The target is a glycosyltransferase family 2 protein from Bacteroides.

Target sequence, possibly a single domain: SPLISVIVPVYNAENYVAKTIDSVLDQTYRNFELILVDDGSEDQTKDILIKYASLHSRIKLICQSNQGQNRARETGANMAAGEYLFFLDADDLIKPLTLQALVDSSDNCRSDLVVSNIFL

Starting nanobody binder, numbered sequentially: EVQLVESGGGLVQAGGSLRLFCAASGFTFSDYFMSWLRQAPGKRREWVALISSDGVRVYADSVKDRFTISRDNAKNTVSLQMNSLKPEDTAIYFCARLVQRGNVVRVRRADYWGQGTQVTVSS

Backbone model:
Amino acid sequence: SPLISVIVPVYNAENYVAKTIDSVLDQTYRNFELILVDDGSEDQTKDILIKYASLHSRIKLICQSNQGQNRARETGANMAAGEYLFFLDADDLIKPLTLQALVDSSDNCRSDLVVSNIFL
Amino acid sequence: EVQLVESGGGLVQAGGSLRLFCAASGFTFSDYFMSWLRQAPGKRREWVALISSDGVRVYADSVKDRFTISRDNAKNTVSLQMNSLKPEDTAIYFCARLVQRGNVVRVRRADYWGQGTQVTVSS
Repeated sequence: SPLISVIVPVYNAENYVAKTIDSVLDQTYRNFELILVDDGSEDQTKDILIKYASLHSRIKLICQSNQGQNRARETGANMAAGEYLFFLDADDLIKPLTLQALVDSSDNCRSDLVVSNIFL
Repeated sequence: EVQLVESGGGLVQAGGSLRLFCAASGFTFSDYFMSWLRQAPGKRREWVALISSDGVRVYADSVKDRFTISRDNAKNTVSLQMNSLKPEDTAIYFCARLVQRGNVVRVRRADYWGQGTQVTVSS
């Protein structure tokens, strides 16, 4: 089972980030790490993220000064250990089968890769 | 037909610099994550760096702070600036298109790559 790194850049998301985190924790596919990057939030967001990280060993929290979504995504992605990177916005929800479907379709795509045309 | 053509390789002294280029054709370049892979003699192919369609860059630990990946969506090119080169950077370098499905999935697997360009770093 490949490790999936779910990367969530977070900024001033106190009203919605908990639901987003819960949707990742509720995934039927269990081999994931959740990397939360707090991009210098000024509201209750950081406190929420700290609580989640303290309760769930698969959650890693990284804090940085505000530098924008793409810089936060870079920070998280460069700390990721997963074979797959999955970028999720802090206000998006995913269905329980989302990560499992990603892994299932990746296995099918392996048979569709035309590596026989490329000899290394 | 998808084509990726690398160039810019060569022989360089340790501590030197090279810039690799990749010309892409046959697909909507701006929709895809792109990557550089490398394969040293007798070793498995490894990823070096990747860049998302909108410019998020990720690097392998061994090249972090020395290499810079960039893209030009108007010209359908990817480049790799390689500074402070070491003999262990000697490899064939491949430009690769990463497998990507929809707007909620990003994956680190290549489905196409070029013939490669040789980089040799002498001490």

All structures and binding effects here are computed predictions, not experimental measurements.

## Variant 1

Q: The starting binder has no reliable pose, so the contacts of its R57 and R108 are unknown. Does R57T+R108D leave binding intact?

A: No, it impairs predicted binding. There is still no dependable pose to explain why, and the start remains the running best.

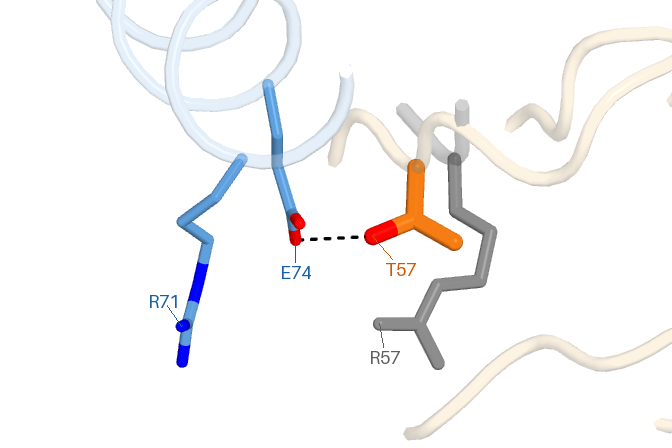
R57T near target R71 and E74, with the old side chain gray, the new one orange and target residues blue. Each close-up shows one of several predicted models, with close polar atoms joined by dashes; a bond that most other predictions lack is treated as absent in the text.

## Variant 2

Q: Binder V56 in CDR2 and D111 in CDR3 also lack known partners. Is V56Y+D111L likely to strengthen binding?

A: No, it is predicted to weaken it. The binder's placement stays uncertain, and so does the cause.

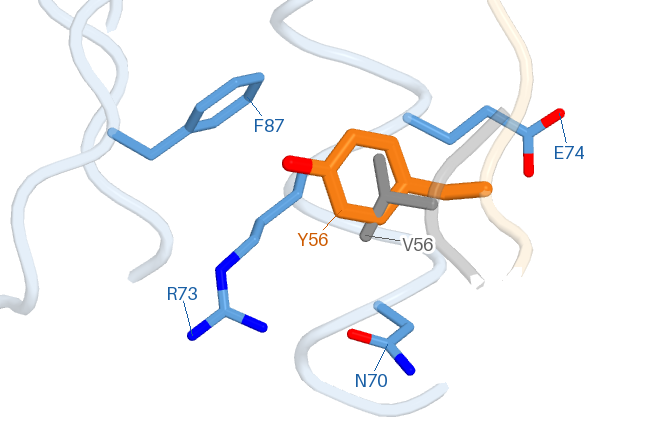
V56Y near target N70, R73, E74 and F87.

## Variant 3

Q: Binder R106 and V107, in CDR3, have no established contacts. Does R106H+V107R make a weaker binder?

A: Not weaker; far stronger in the prediction, and it becomes the running best. In the pose that emerges, H106 packs against target E83 and Y84 and hydrogen-bonds to E83. R107 pairs backbone to backbone with target E83 and hydrogen-bonds to the backbone of A80 and G82. Arginine suits exposed carbonyls and may anchor the loop, though this variant cannot separate the two mutations.

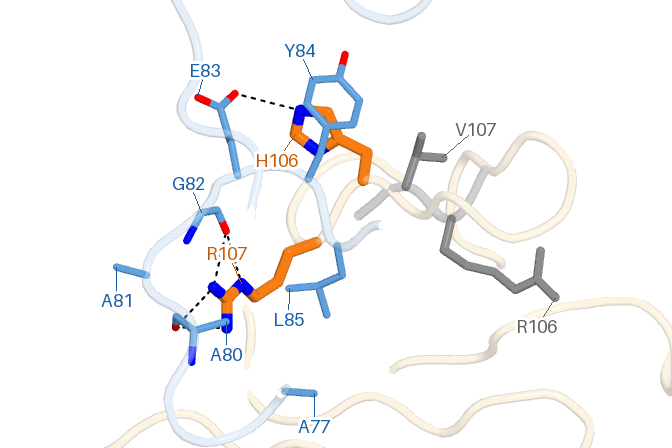
R106H+V107R near target A80, G82, E83 and Y84, with the old binder laid onto the new pose.

## Variant 4

Q: Binder Q100 in CDR3 makes no lasting target contact. Does Q100N bind less well than the running best?

A: No, it is predicted to bind better and is carried forward. N100 finds no lasting partner either. The pose shifts, removing binder N103's packing on target F86, V104's on target Y84, and H106's hydrogen bond to target E83. These contacts do not explain the gain.

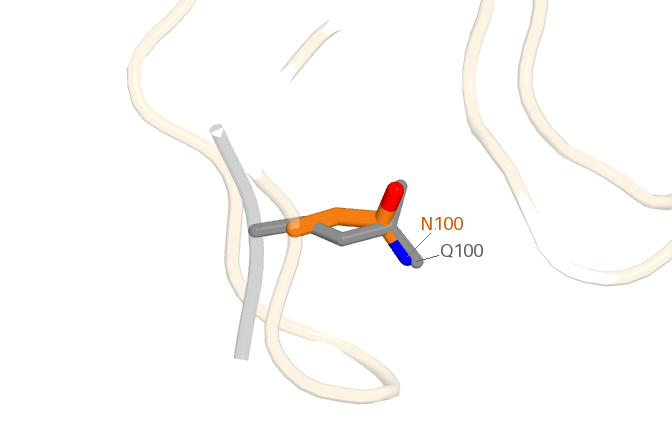
Q100N, with no target residue close enough to draw.

## Variant 5

Q: Binder L50 in CDR2 only grazes target L85. Does L50N leave binding intact?

A: No, predicted binding suffers greatly, and the binder can no longer be placed reliably. Leucine may support the binding loops or shelter a hydrophobic patch in a way polar asparagine cannot.

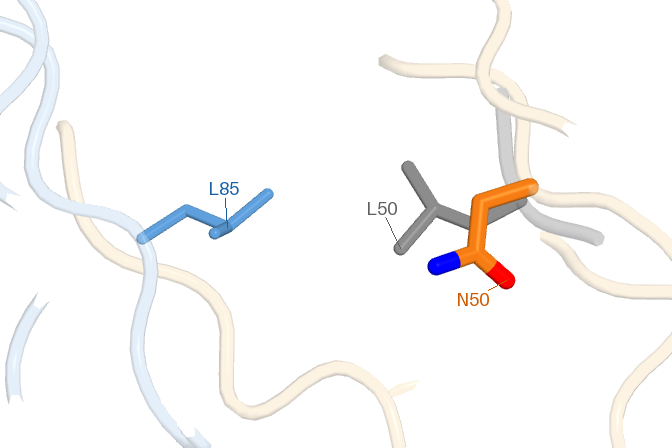
L50N near target L85.

## Variant 6

Q: Binder V56 rests against target N70, R73, E74 and F87, and H106 against target E83 and Y84. Is V56I+H106F likely to strengthen binding?

A: No, modelled binding is much weaker. In a shifted pose, I56 loses target F87, and F106 trades target E83 for S106. Binder R107 gains target L85, but R57 stops packing against target E74 and R109 loses its hydrogen bond to target Y84. Either larger side chain could be crowding its site.

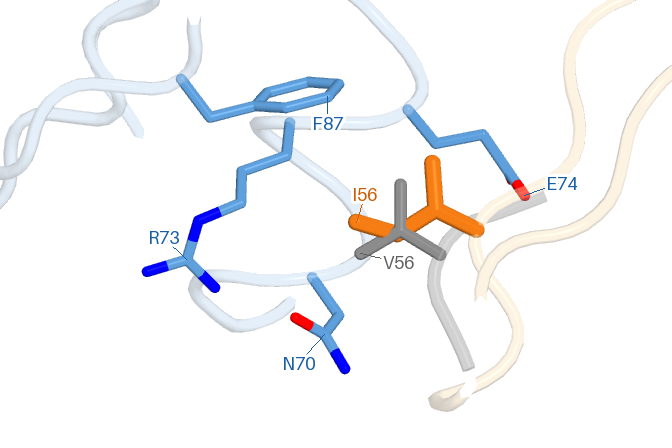
V56I near target N70, R73, E74 and F87.

## Variant 7

Q: Binder V58 in CDR2 contacts target A77 and N78, while V105 in CDR3 packs and pairs backbones with target L85. Does V58T+V105Y make a weaker binder?

A: Yes, a far weaker one by prediction, with no trustworthy pose. Threonine's polarity or tyrosine's bulk may spoil a site suited to valine.

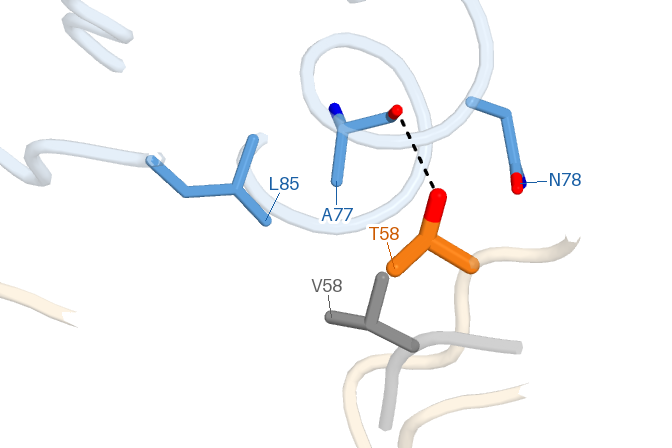
V58T near target A77, N78 and L85.

## Variant 8

Q: Binder R108 in CDR3 forms a salt bridge with target E83. Does R108K bind less well than the running best?

A: No, it is predicted to bind about as well, and is not adopted. K108 holds no steady contact, suggesting that the salt bridge contributes little.

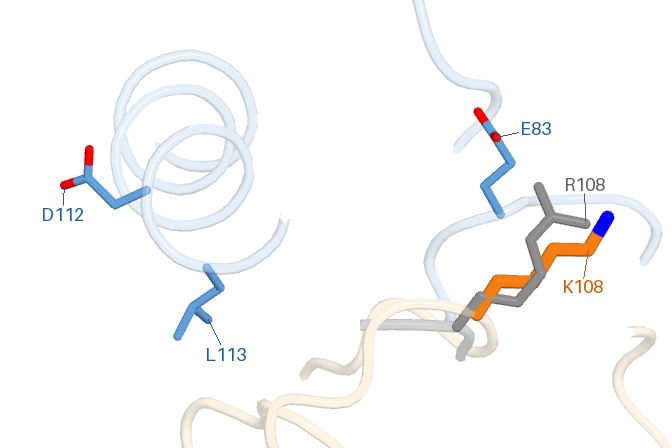
R108K near target E83, D112 and L113.

## Variant 9

Q: Binder R107 hydrogen-bonds to the target backbone at A80, G82 and E83. Does R107Y leave binding intact?

A: No, it severely impairs computed binding. The pose moves, and Y107 merely leans on target E83. Tyrosine probably cannot replace arginine's reach and multiple hydrogen-bond donors.

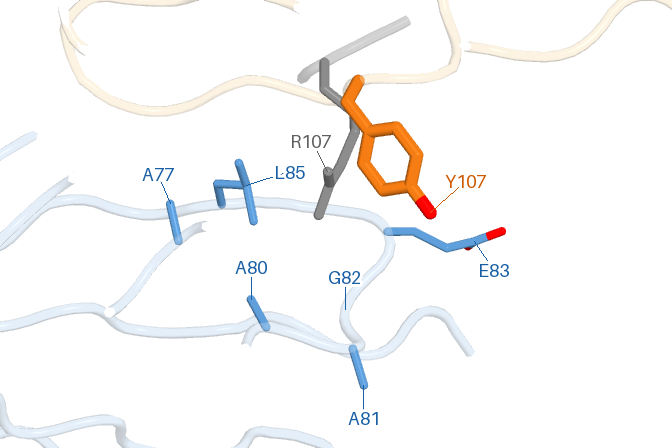
R107Y near target A80, G82, E83 and L85.

## Variant 10

Q: Binder H106 lies against target E83 and Y84. Is H106N likely to strengthen binding?

A: Yes, predicted binding improves, giving a new running best. N106 keeps both contacts and adds a hydrogen bond to target E83. Binder R107 gains packing against target L85, while R109 loses its bond to target Y84. A compact amide may let the loop settle more comfortably than a ring does.

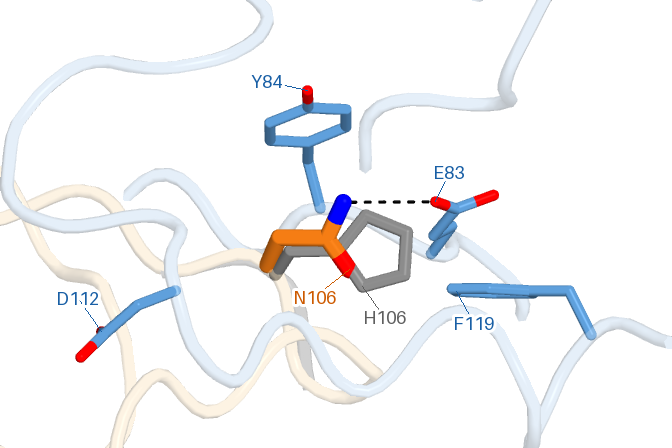
H106N near target E83 and Y84.

## Variant 11

Q: Binder N106 touches target E83 and Y84, hydrogen-bonding to the former. Does N106R make a weaker binder?

A: Yes, weaker as modelled. R106 keeps the packing and forms a salt bridge with target E83, but binder R109 loses its bond to the backbone of target S106. The long side chain may disturb the loop more than the charge pair repays.

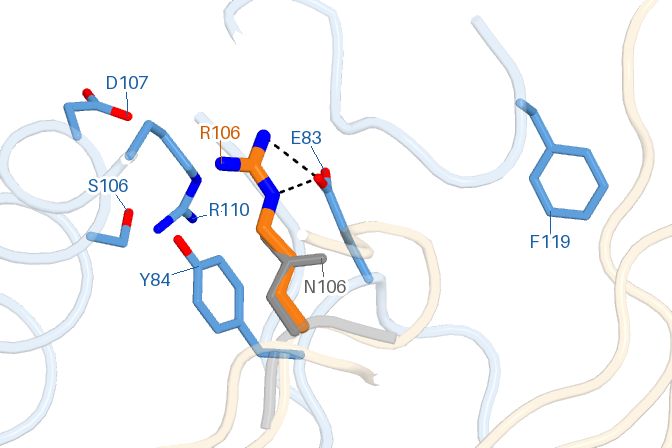
N106R near target E83, Y84 and S106.

## Variant 12

Q: Binder R108 now rests on target E83 and F119. Does R108G bind less well than the running best?

A: No, predicted binding is about equal, and R108 stays. G108 only brushes target E83, V114, S116, I118 and F119. As with lysine, the result suggests that arginine is dispensable here.

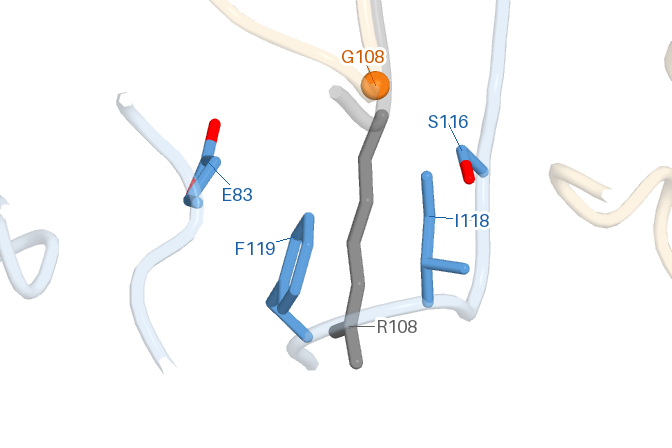
R108G near target E83, S116, I118 and F119.

## Variant 13

Q: Binder R101 in CDR3 hydrogen-bonds to target S105. Does R101S leave binding intact?

A: Yes, computed binding is essentially untouched, and the running best stands. S101 has no persistent contact, so the lost bond may be one that water readily replaces.

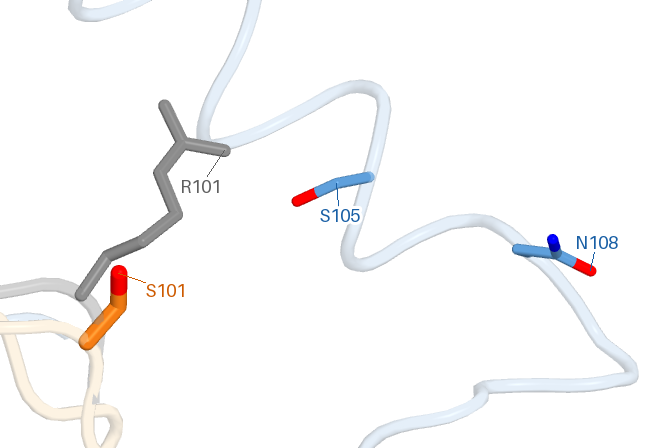
R101S near target S105 and N108.

## Variant 14

Q: Binder D111 lightly touches target L113. Is D111E likely to strengthen binding?

A: No, it is predicted to be neutral and is not kept. E111 retains the charge and the faint contact. Binder R101's bond to target S105 disappears, again apparently at little cost.

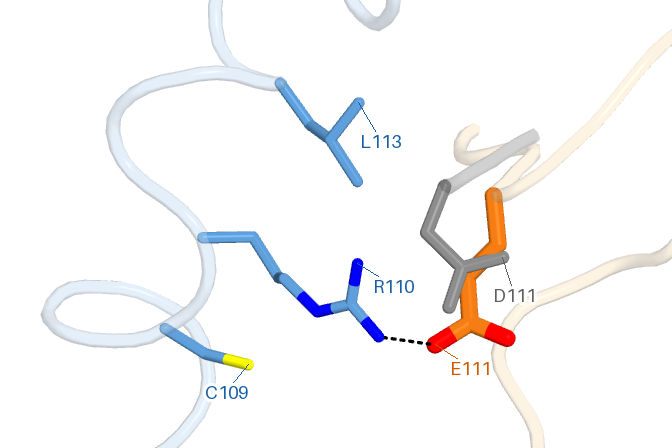
D111E near target C109, R110 and L113.

## Variant 15

Q: Binder R107 bonds to the backbone of target A80, G82 and E83 and packs against L85. Does R107L make a weaker binder?

A: Yes, a much weaker one in the prediction. L107 preserves the contacts with target E83 and L85 but loses the bonds to A80 and G82, and binder N106 stops packing against E83. This points to arginine's polar tip as the important part.

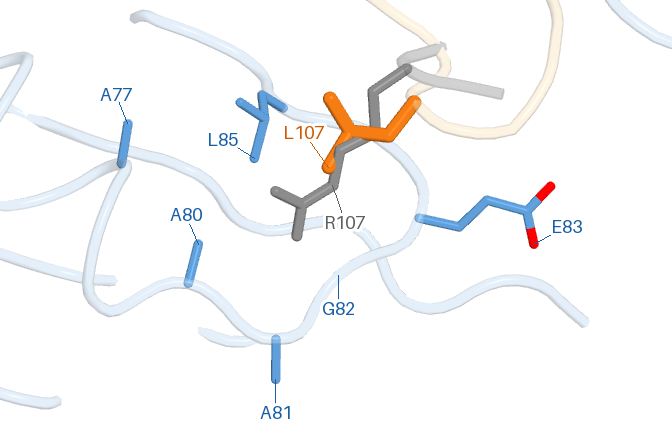
R107L near target A80, G82, E83 and L85.

## Variant 16

Q: Binder V56 touches target N70, R73, E74 and F87, and N106 engages target E83 and Y84. Does V56I+N106R bind less well than the running best?

A: Yes, less well as computed. The pose shifts, and I56 again loses target F87. R106 forms a salt bridge with target E83 and a hydrogen bond to Y84, while binder D54 and R109 lose bonds to target N70 and S106, respectively. N106R alone is already unfavorable, so isoleucine's share is unclear.

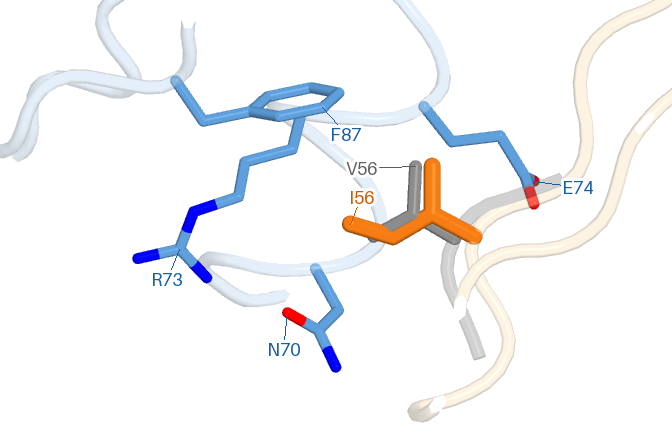
V56I near target N70, R73, E74 and F87.

## Variant 17

Q: Binder R101 bonds to target S105, and R107 holds target A80, G82, E83 and L85. Does R101F+R107Y leave binding intact?

A: No, predicted binding falls sharply. The pose moves, F101 has no stable partner, and Y107 only rests against target E83. R107Y does similar damage alone and probably accounts for the loss.

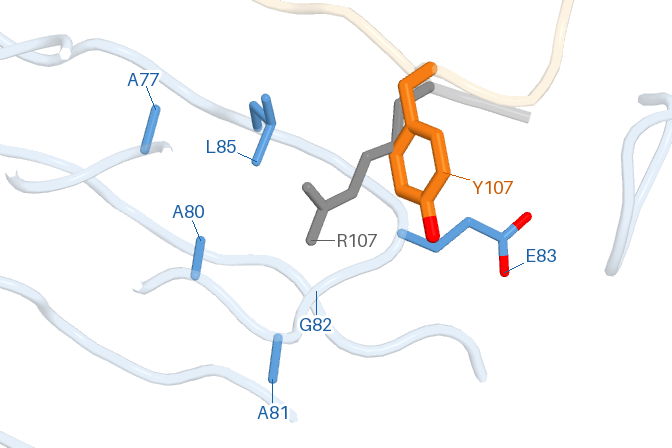
R107Y near target A80, G82, E83 and L85.

## Variant 18

Q: Binder R57 in CDR2 packs and forms a salt bridge with target E74, close to like-charged R71. Its backbone bonds to target E74 and N78. Is R57W likely to strengthen binding?

A: No, it is expected to weaken it greatly. W57 retains the packing and the bond to target N78, but loses both polar links to E74. Binder framework residue K64 also loses its bond to the backbone of target N78. Pairing with target E74 apparently outweighs any repulsion from R71.

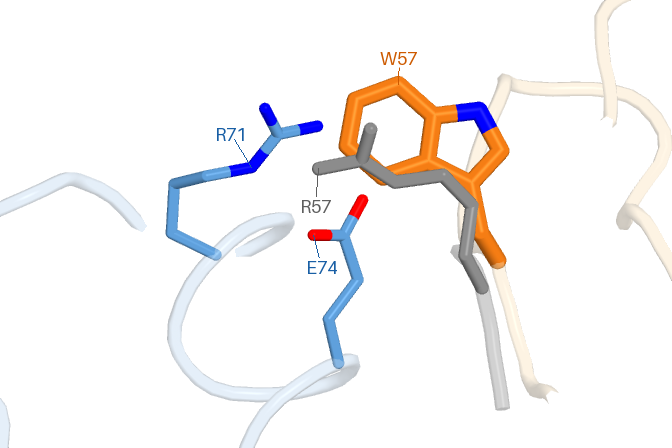
R57W near target R71 and E74.

## What the target wants

The overall best is variant 10, which carries Q100N+R106N+V107R relative to the start and is predicted to bind far better, with a confidently modelled interface.

Final sequence: EVQLVESGGGLVQAGGSLRLFCAASGFTFSDYFMSWLRQAPGKRREWVALISSDGVRVYADSVKDRFTISRDNAKNTVSLQMNSLKPEDTAIYFCARLVNRGNVVNRRRADYWGQGTQVTVSS

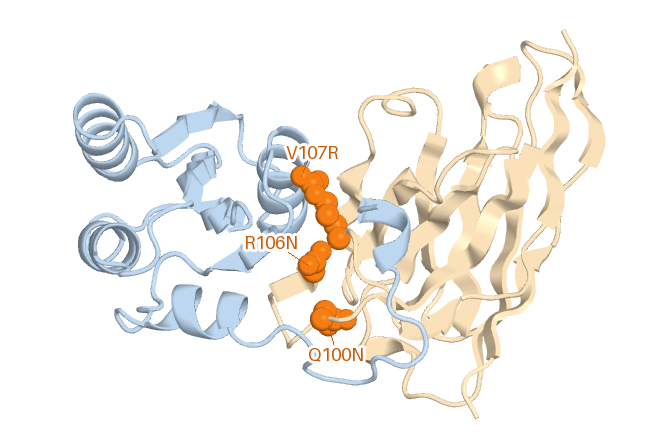
The final complex, with the target pale blue, the binder pale orange and the side chains changed by Q100N+R106N+V107R as orange spheres.

The predictions favor a CDR3 that runs along a target strand, with binder N103, V105 and R107 pairing backbones with target F87, L85 and E83. The clearest preference is arginine at binder position 107, which reaches the backbone of target A80 and G82 as leucine and tyrosine do not. Beside it, compact, polar asparagine at 106 fares better than histidine or arginine. Asparagine is also favored over glutamine at 100, for no evident contact reason.

CDR2 supplies a second patch, where the predictions favor binder R57 against target E74 and hydrophobic L50 near target L85. Keeping the small valines at binder positions 56, 58 and 105 is prudent, though that evidence comes only from paired mutations.

Binder positions 101, 108 and 111 tolerate the single mutations tried. The changes to avoid are those that remove the arginines at 57 and 107, make 50 polar, or enlarge 106, even to gain a salt bridge.